A minibinder for a ParB/Sulfiredoxin domain-containing protein, round by round

The target is a ParB/Sulfiredoxin domain-containing protein from Hyphomicrobiales, and the sequence used here may be one domain of it: MSEVNLQVGERPSLEWVRLDLVDVDRNYQRELRSSLVEKILSKFSWRKFGAIVLTRKPEGRFSVVEGQHRWKAACLHPEIDEVPAVIVSHDDTAGEAESFLAINRDRMAVTSVEQYWAGLTAGDETAVLVSKVLQSAGCDVVPEQGHYRPNLTNSIGAVERCIRRYGAGPTRRALLVIRAAWPDDARALRGVIITALARIIKANEKTVDDAELTGVIRRQSFAKLTAHAESFRKLSGGSAETAIARTITELCNKGKRVNLLHFGAQG
The starting binder, the current lead as round 1 began: SALEDFARNMAANLEGMLEEEMMERLQDANRQGVFGGLSLDQLKQVVSEFNSILLSGEISVEAIADAIERVMRQ

Computed backbone of the complex, before any changes:
């Protein structure tokens, strides 16, 4: 059994903090995306808000360690002037960086698989969308990290990004190609392969033949595809995703003079 | 350590991440002092190492931390 951690550190304080006392330190600035802020604001609820994480500054002010988008959304809400916060004991920039990473580590202790299942139970829109697309292809998310079986994936983030970048249709088709090519492989639904195939399908919507993709993939192994992709990357640079997409399209195009596939933009 | 914590977060999210997002996360951590002040070219080198890790099929906290440390020593 795991050992209990007896060094628990300083107790944080829990306070309602006025929004106008909170500073966003530009050294810790994350890119604020107006669509994310608007999503939080339009569905604002204290239950979903939780608490933001702050550190104390001189003169009764605070810096945001975590929750900048939630803080901004609260600022834009016409009836909110205070938010619940966890106040951690730090008073310099290096300490704030360490606190930020420690808090993110704690959030990352919940695996993406665990987060997905909790989100699905709660009706989270992203989890529902990912579930719908996966199930339309006869796929699903693994029940827990490390329990791999055919047609199950742990690559929730890759699936979500594929849906946003390439659409639900190309993502579904990529999943079906993988299932058909490697039906008994417990690790077949890997994020890099899903992404490369969805990208190819989107880039070639009018010319791509999914049976051809399946045949090409079936003749390979993951190790062979990625070894070829790394060889391309070492010669010409580029991302892993692009290299795999290039490898697959070049295999598909072998011997052709018309209806060539291209590996497209990353989206 | 701060580096190990960054590597753990990165390992959990690396699949399907665009290079722009990799760079954004690296730049944020670099500004926060996690890496001790890497140049833009060094950060691009870290992104290249992350892509090699993705292609290796062995995504781990150790692999990511080791890649960053190799670049830090340059």
């Amino acid at each position: 059994m795991s050992e209990v951690n007896l060094q628990v550190g300083e107790r944080p304080s829990l306070e309602w903090v006025r929004l106008d006392l909170v500073d966003v330190d530009r050294n810790y600035q994350r890119e604020l995306r107006s669509s994310l802020v608007e999503k939080i604001l339009s569905k604002f609820s204290w239950r979903k808000f939780g608490a933001i994480v702050l550190t104390r500054k001189p003169e009764g002010r605070f810096s945001v360690v975590e929750g900048q988008h939630r803080w901004k959304a609260a600022c834009l809400h016409p009836e909110i002037d205070e938010v619940p916060a966890v106040i951690v004991s730090h008073d310099d920039t290096a300490g704030e960086a360490e606190s930020f990473l420690a808090i993110n580590r704690d959030r990352m202790a919940v695996t993406s698989v665990e987060q997905y299942w909790a989100g699905l139970t709660a009706g989270d829109e992203t989890a529902v969308l990912v579930s719908k697309v996966l199930q339309s292809a006869g796929c699903d998310v693994v029940p827990e990290q490390g329990h791999y079986r055919p047609n199950l994936t742990n690559s929730i983030g890759a699936v979500e990004r594929c849906i946003r970048r390439y659409g639900a249709g190309p993502t579904r088709r990529a999943l079906l190609v993988i299932r058909a090519a490697w039906p008994d492989d417990a690790r077949a639904l890997r994020g890099v392969i899903i992404t490369a195939l969805a990208r190819i399908i989107k880039a070639n919507e009018k010319t791509v033949d999914d049976a051809e993709l399946t045949g090409v993939i079936r003749r390979q192994s993951f190790a062979k595809l990625t070894a070829h992709a790394e060889s391309f990357r070492k010669l010409s640079g580029g991302s892993a995703e692009t290299a795999i997409a290039r490898t697959i399209t070049e295999l598909c195009n072998k011997g052709k003079r018309v209806n060539l596939l291209h590996f497209g933009a990353q989206g | 350590s701060a580096l190990e914590d960054f590597a753990r977060n990165m390992a959990a999210n690396l699949e399907g991440m665009l290079e722009e997002e990799m760079m954004e996360r690296l730049q944020d951590a670099n500004r926060q002092g996690v890496f001790g002040g890497l140049s833009l070219d060094q950060l691009k080198q870290v992104v290249s190492e992350f892509n090699s890790i993705l292609l290796s099929g062995e995504i781990s906290v150790e692999a990511i931390a080791d890649a960053i440390e190799r670049v830090m020593r340059q």
Every structure and every verdict on binding below was computed by structure prediction; none was measured in a laboratory.

Round 1. With R8→Y/E24→M/S52→L in place, the binder was predicted to bind the target less readily than the current lead, which stayed unchanged. S52, on the binder's third helix, had hydrogen-bonded to the target's E230 and R233; L52 only rested against E230. On the first two helices, R8 had sat near the like-charged R105 and E24 had grazed R33, and their replacements held no steady contact. The binder also shifted, losing backbone hydrogen bonds from E15 to R161 and from G16 to R165. Putting an oily side chain between two charged residues may have contributed, but three mutations came together and none can be blamed alone.

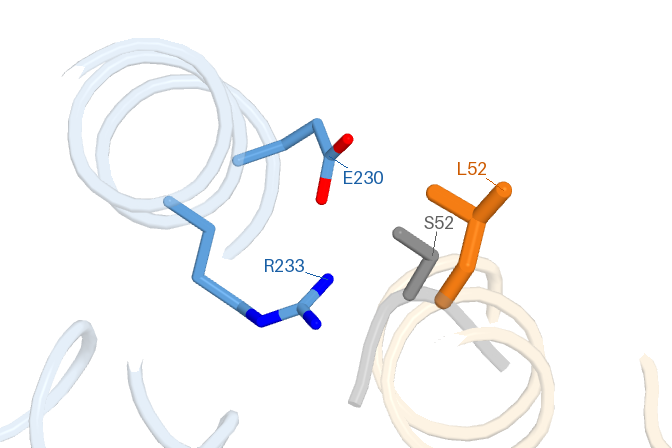
S52→L beside the target's E230 and R233, with the old side chain in gray, the new one in orange and target residues in blue. Throughout, dashed lines are the polar contacts of just the one model drawn; the description keeps to bonds found in a majority of the models.

Round 2. The substitution was D5→E, and set against the current lead it was predicted to match it, so D5 stayed. Near the start of helix 1, D5 had formed a salt bridge with the target's R105 and lain against it. E5 carried the same charge on a longer side chain, yet made only slight contact with R105. Since losing the salt bridge changed so little, this contact at the edge of the interface probably contributed little to predicted binding.

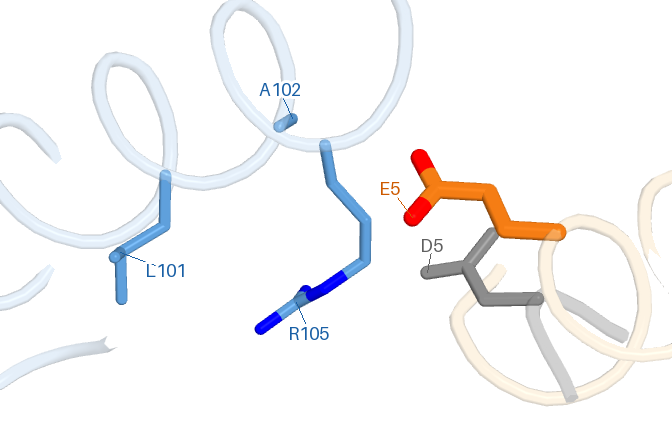
D5→E near the target's L101, A102 and R105.

Round 3. What was modeled in this case was N13→M/L18→K/S52→F, and it appeared to impair predicted binding severely; the current lead was kept. The model did not place this variant reliably, so there are no new contacts to compare. In the lead, N13 on helix 1 had grazed the target's R161, L18 in the loop after that helix had rested on R165 and Q266, and S52 had hydrogen-bonded to E230 and R233. K18 would bring positive charge towards an arginine, a plausible source of repulsion, but the three mutations' shares can't be separated.

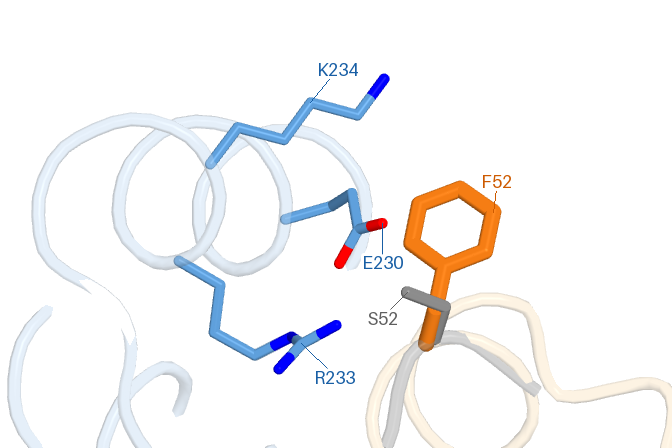
S52→F laid onto the earlier design's pose, with the target's E230, R233 and K234.

Round 4. Adding E24→R/Q32→M/L55→V to the binder was expected to make binding much weaker than the current lead's, so none was carried forward. On helix 3, L55 had nestled among the target's T226, A229, E230, R233, A240 and I244, with its backbone hydrogen-bonded to T226. V55 lost that hydrogen bond and its contacts with R233 and I244. On helix 2, R24 found no steady partner, while M32 gained contact with Y28. The backbone hydrogen bonds from E15 and G16 disappeared too. Valine's smaller side chain may fill this site less well, though the set doesn't isolate it.

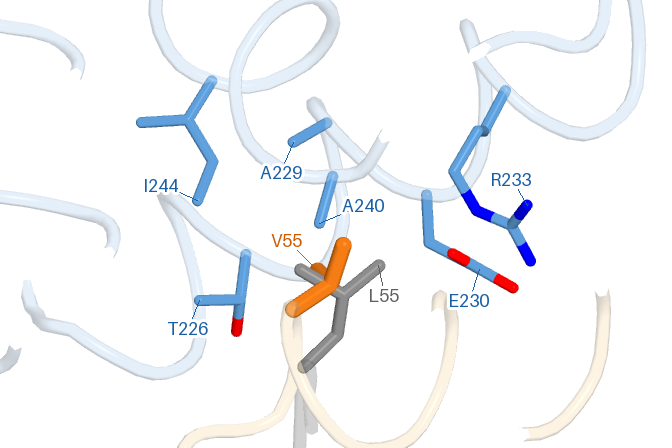
L55→V among the target's T226, A229, E230, R233, A240 and I244.

Round 5. The mutations were N13→E/E15→D/N51→D, and the annotation for this binder was that it should bind the target better than the current lead. It became the new lead, with all three carried forward. On helix 1, N13 had only grazed R161, whereas E13 hydrogen-bonded to the side chain and backbone of the target's S112. D15 kept E15's hydrogen bond to S155 and added others to the backbones of G191 and V192, though the backbone link to R161 was lost. On helix 3, D51 kept N51's contacts with R233, S239 and A240 and added a salt bridge with R233. The binder shifted as well. The new polar contacts on helix 1 are a reasonable explanation, but the set does not divide the credit.

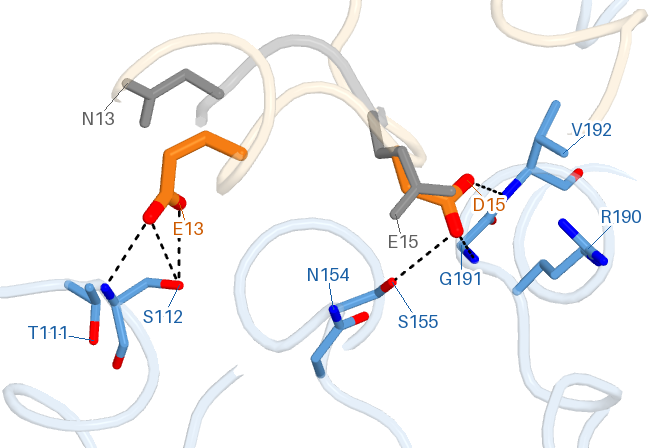
N13→E and E15→D near the target's T111, S112, N154, S155, R190, G191 and V192.

Round 6. With M17→R/S48→D/L55→V, the binder was now predicted to bind the target far less readily than the current lead, which stayed in place. R17, in the loop after helix 1, still only grazed the target's R161, as M17 had. D48 on helix 3 kept its backbone hydrogen bond to R233 and gained a salt bridge with it. V55 kept its backbone hydrogen bond to T226 and most of its neighbors, but no longer reached I244. Like charges at R17 and R161 may have hurt, and so may the smaller side chain at 55; the set cannot say which.

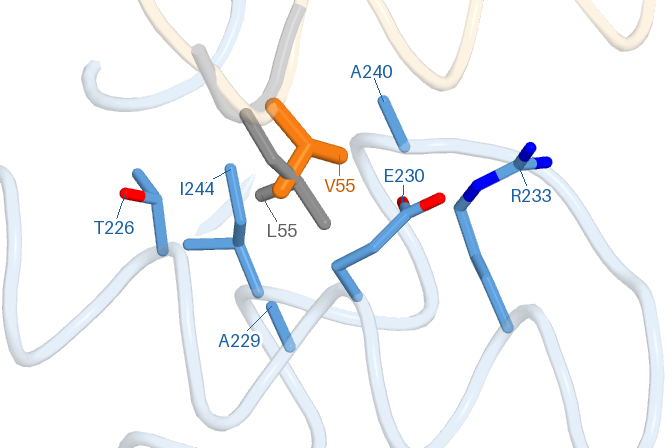
L55→V, in the company of two other mutations, near the target's T226, A229, E230, R233, A240 and I244.

Round 7. Next came the single substitution D51→N, which in the prediction matched the current lead; D51 was retained. N51 lost the salt bridge with the target's R233, but it still lay against R233, S239 and A240, and its side chain still hydrogen-bonded to the backbone of A240. The shared contacts therefore seem to matter more here than the negative charge. This also suggests that N51→D added little to the gain in round 5.

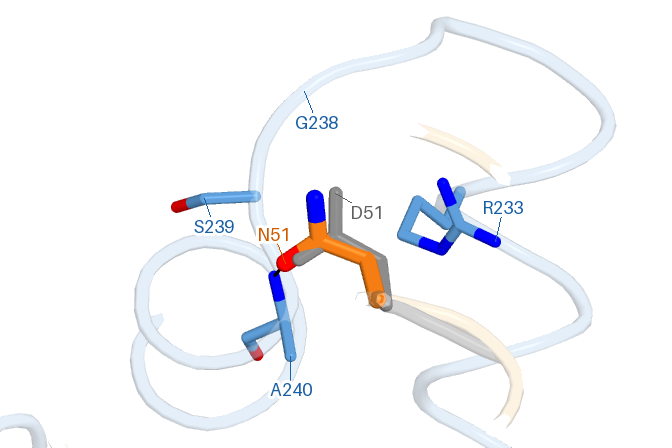
D51→N near the target's R233, G238, S239 and A240.

Round 8. What was modeled in this case was A12→K, and it appeared to enhance predicted binding to the target, so K12 joined the current lead. A12, on helix 1, had barely met the target's Q145; K12 made a hydrogen bond to it, but through its backbone rather than its new side chain. The binder also shifted: D15 exchanged its hydrogen bond to S155 for one to N154 and a salt bridge with R187, while E13 lost some of its contact with S112. The contacts show no direct role for the lysine side chain, so the gain may owe more to the new placement.

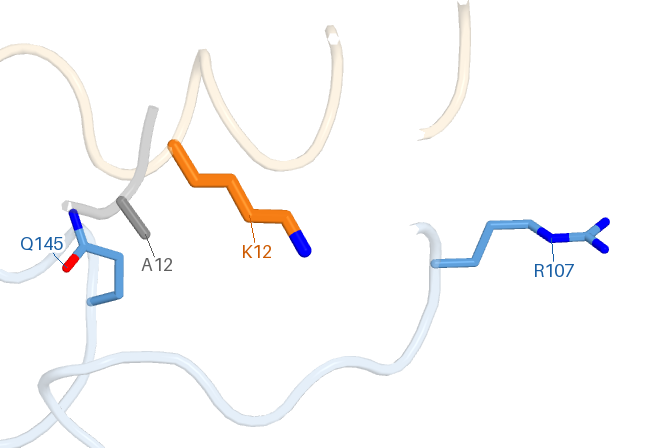
A12→K near the target's R107 and Q145.

Round 9. Adding L18→N to the binder was expected to make binding tighter than the current lead's, and N18 was carried forward. In the loop between helices 1 and 2, L18 had touched the target's A158, R161, V192 and T195; N18 kept only R161. Elsewhere, a shift in pose brought K12 against Q145, returned E13 to its contact with S112 and restored D15's hydrogen bond to S155, at the cost of its links to N154 and R187. An uncharged polar side chain may suit a spot beside an arginine, but the contacts at 18 shrank, so they don't fully explain the gain.

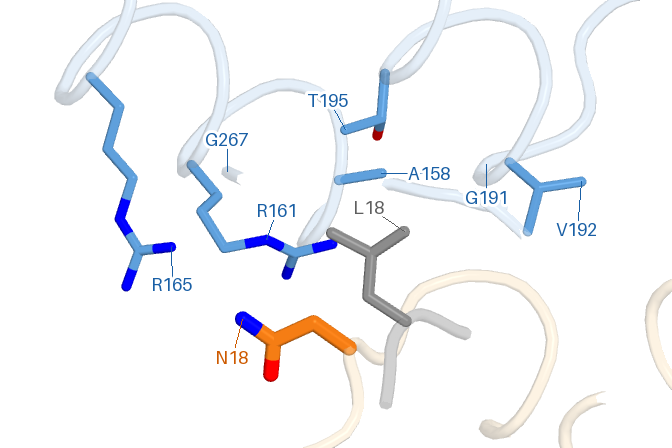
L18→N near the target's A158, R161, R165, G191, V192, T195 and G267.

Round 10. The annotation for A2→D was that the binder should bind the target no differently from the current lead, and A2 was kept. Residue 2 lies at the start of helix 1, and neither alanine nor aspartate had a steady contact with the target. A new negative charge that meets nothing would be expected to change little.

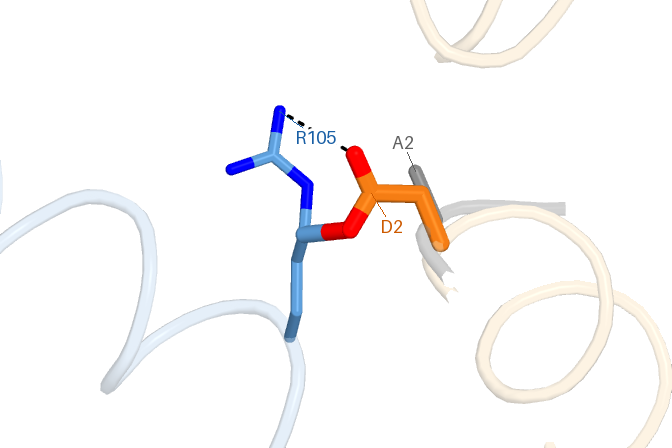
A2→D, with the target's R105 drawn for reference.

Round 11. With L55→Y, the binder was now predicted to bind the target far less readily, and the current lead kept L55. Judged by contacts alone, this is surprising. Y55 kept the backbone hydrogen bond to T226 and all of leucine's neighbors, added R233, and formed a side-chain hydrogen bond to the backbone of A240. The only listed loss was D51's contact with S239. The contacts don't explain the result; perhaps the larger aromatic ring is simply too bulky for this site.

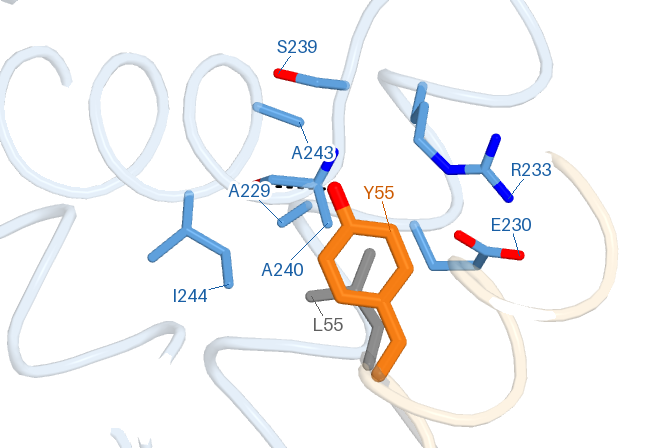
L55→Y near the target's A229, E230, R233, S239, A240, A243 and I244.

Round 12. Here the substitution was G16→V, and against the current lead it was predicted to fall far short, so G16 remained. Near the end of helix 1, G16 had joined its backbone to the target's A158 and R161 through hydrogen bonds. V16 lost both and rested against N154 and S155 instead. The binder shifted, and E13 lost its contacts with S112 while K12 came away from Q145. The likely reason is size: glycine has no side chain to hold the two backbones apart, and valine does.

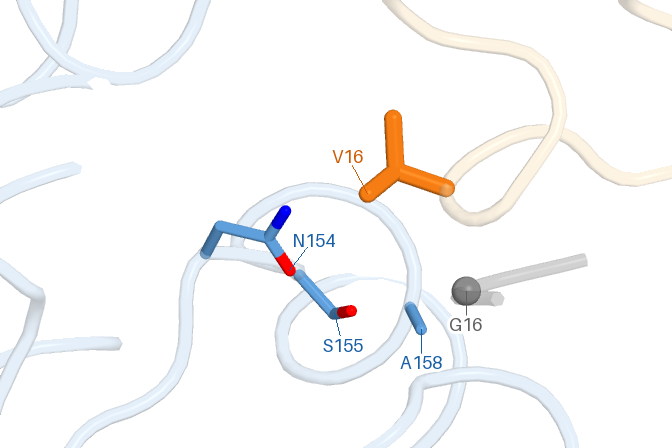
G16→V near the target's N154, S155 and A158.

Round 13. What was modeled in this case was E21→Q, and it appeared to leave predicted binding unaffected, so the current lead kept E21. On helix 2, E21 had formed a salt bridge with the target's R161; Q21, similar in size but uncharged, replaced it with a hydrogen bond. A polar partner for R161 seems to be enough here, with or without the full charge.

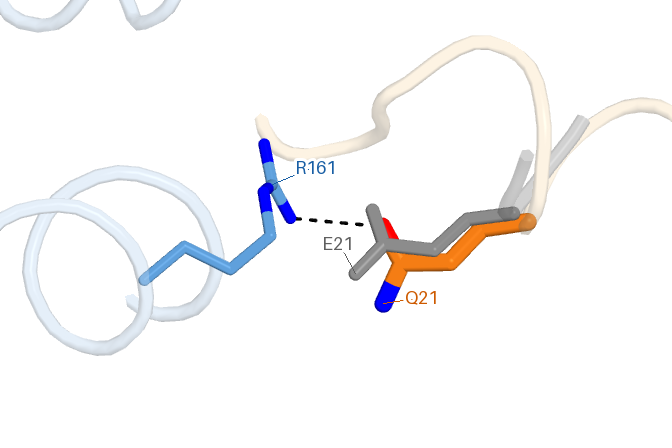
E21→Q facing the target's R161.

Round 14. Adding L55→G to the binder was expected to make binding weaker, and L55 stayed in the current lead. G55 kept the backbone hydrogen bond to the target's T226 but lost every side-chain contact with T226, A229, E230, A240 and I244. On helix 2, E24 gained contact with H69 and Q27 with the target's E31, which evidently did not make up for it. Because this was a single mutation, the loss can be tied to position 55, probably to the missing oily side chain.

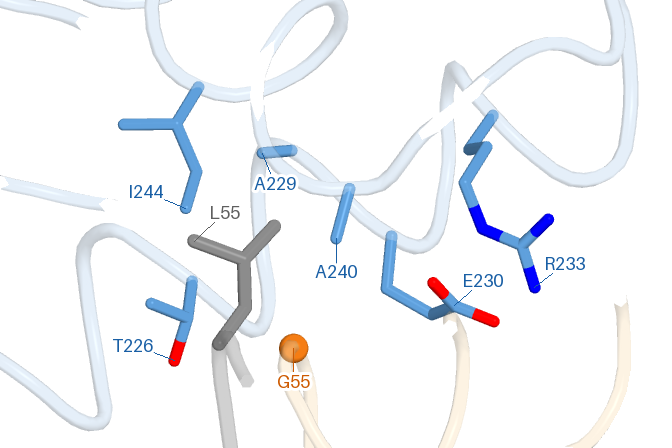
L55→G near the target's T226, A229, E230, R233, A240 and I244.

Round 15. The annotation for E19→S was that the binder should bind the target about as well as the current lead, which kept E19. At the start of helix 2, E19 had lain against the target's S239, and the shorter S19 barely reached it. That contact was probably a minor one.

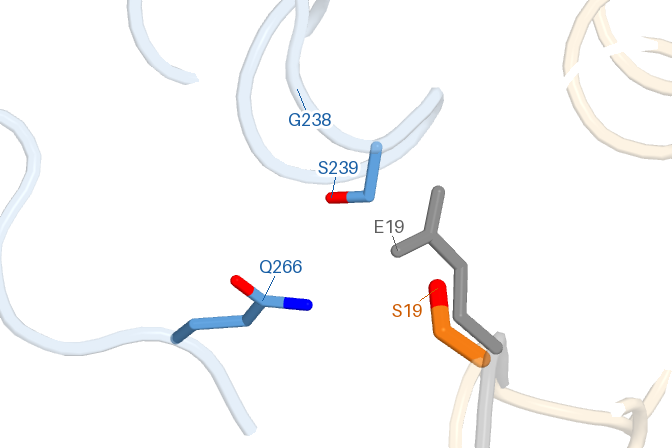
E19→S near the target's G238, S239 and Q266.

Round 16. With S52→N, the binder was predicted to bind the target as readily as before, so S52 was kept. S52 had hydrogen-bonded to the target's E230 and R233, while N52 kept only the bond to R233. Both side chains are small, polar and uncharged, which may be what this position needs; the link to E230 looks dispensable.

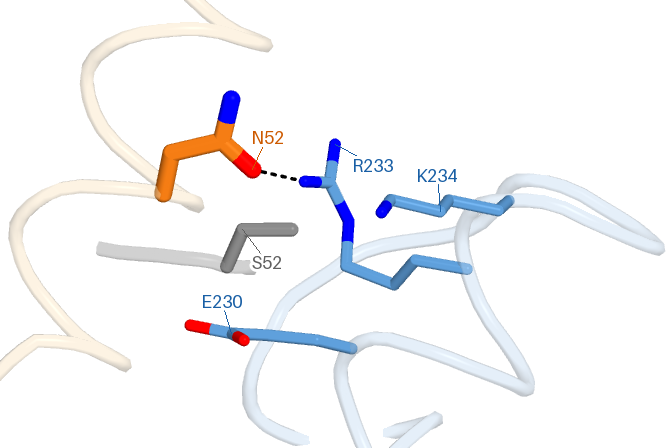
S52→N near the target's E230, R233 and K234.

The best design overall was the lead from round 9, which carries A12→K/N13→E/E15→D/L18→N/N51→D and was predicted to bind far better than the starting binder: SALEDFARNMAKELDGMNEEEMMERLQDANRQGVFGGLSLDQLKQVVSEFDSILLSGEISVEAIADAIERVMRQ

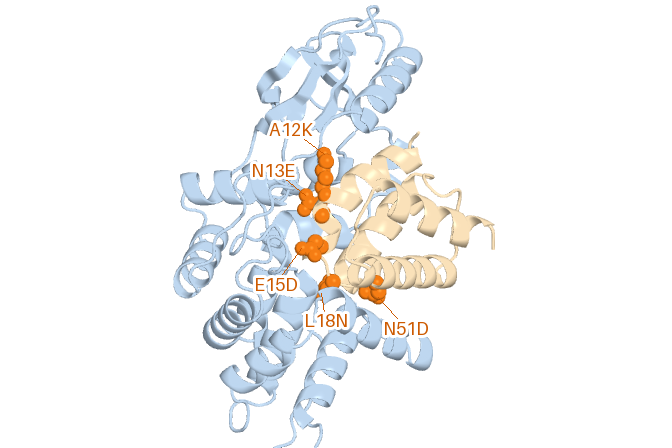
The whole final complex, with the target in pale blue, the binder in pale orange and the side chains that differ from the start as orange spheres.

What this target wants from a binder

The predictions favor an oily anchor on helix 3. L55 sits among T226, A229, E230, A240 and I244, and both glycine and tyrosine were worse there when tried alone. Valine appeared only in losing sets, so it remains doubtful. L54, against V192 and A240, was never varied.

Around that anchor, the predictions favor polar side chains. Position 52 accepted serine or asparagine beside E230 and R233; leucine and phenylalanine appeared there only in losing sets. Position 51 worked equally well as aspartate or asparagine, provided it held A240's backbone. Position 21 needs a polar partner for R161, charged or not.

On helix 1, E13 and D15 reach S112, S155 and the backbone of G191. They arrived together in a winning set, so their separate worth is unknown. K12 helped, though its side chain's role is unclear. G16 should stay glycine, because its backbone meets the target closely and valine was much worse. In the loop, N18 was favored over leucine.

What to avoid is bulk at 16, an aromatic ring or an empty space at 55, and, more tentatively, oily side chains at 52 and added positive charge near R161 and R165, since lysine at 18 and arginine at 17 were seen only in losing sets. Positions 2, 5 and 19 tolerated the changes tried, so they are less promising places to look for gains.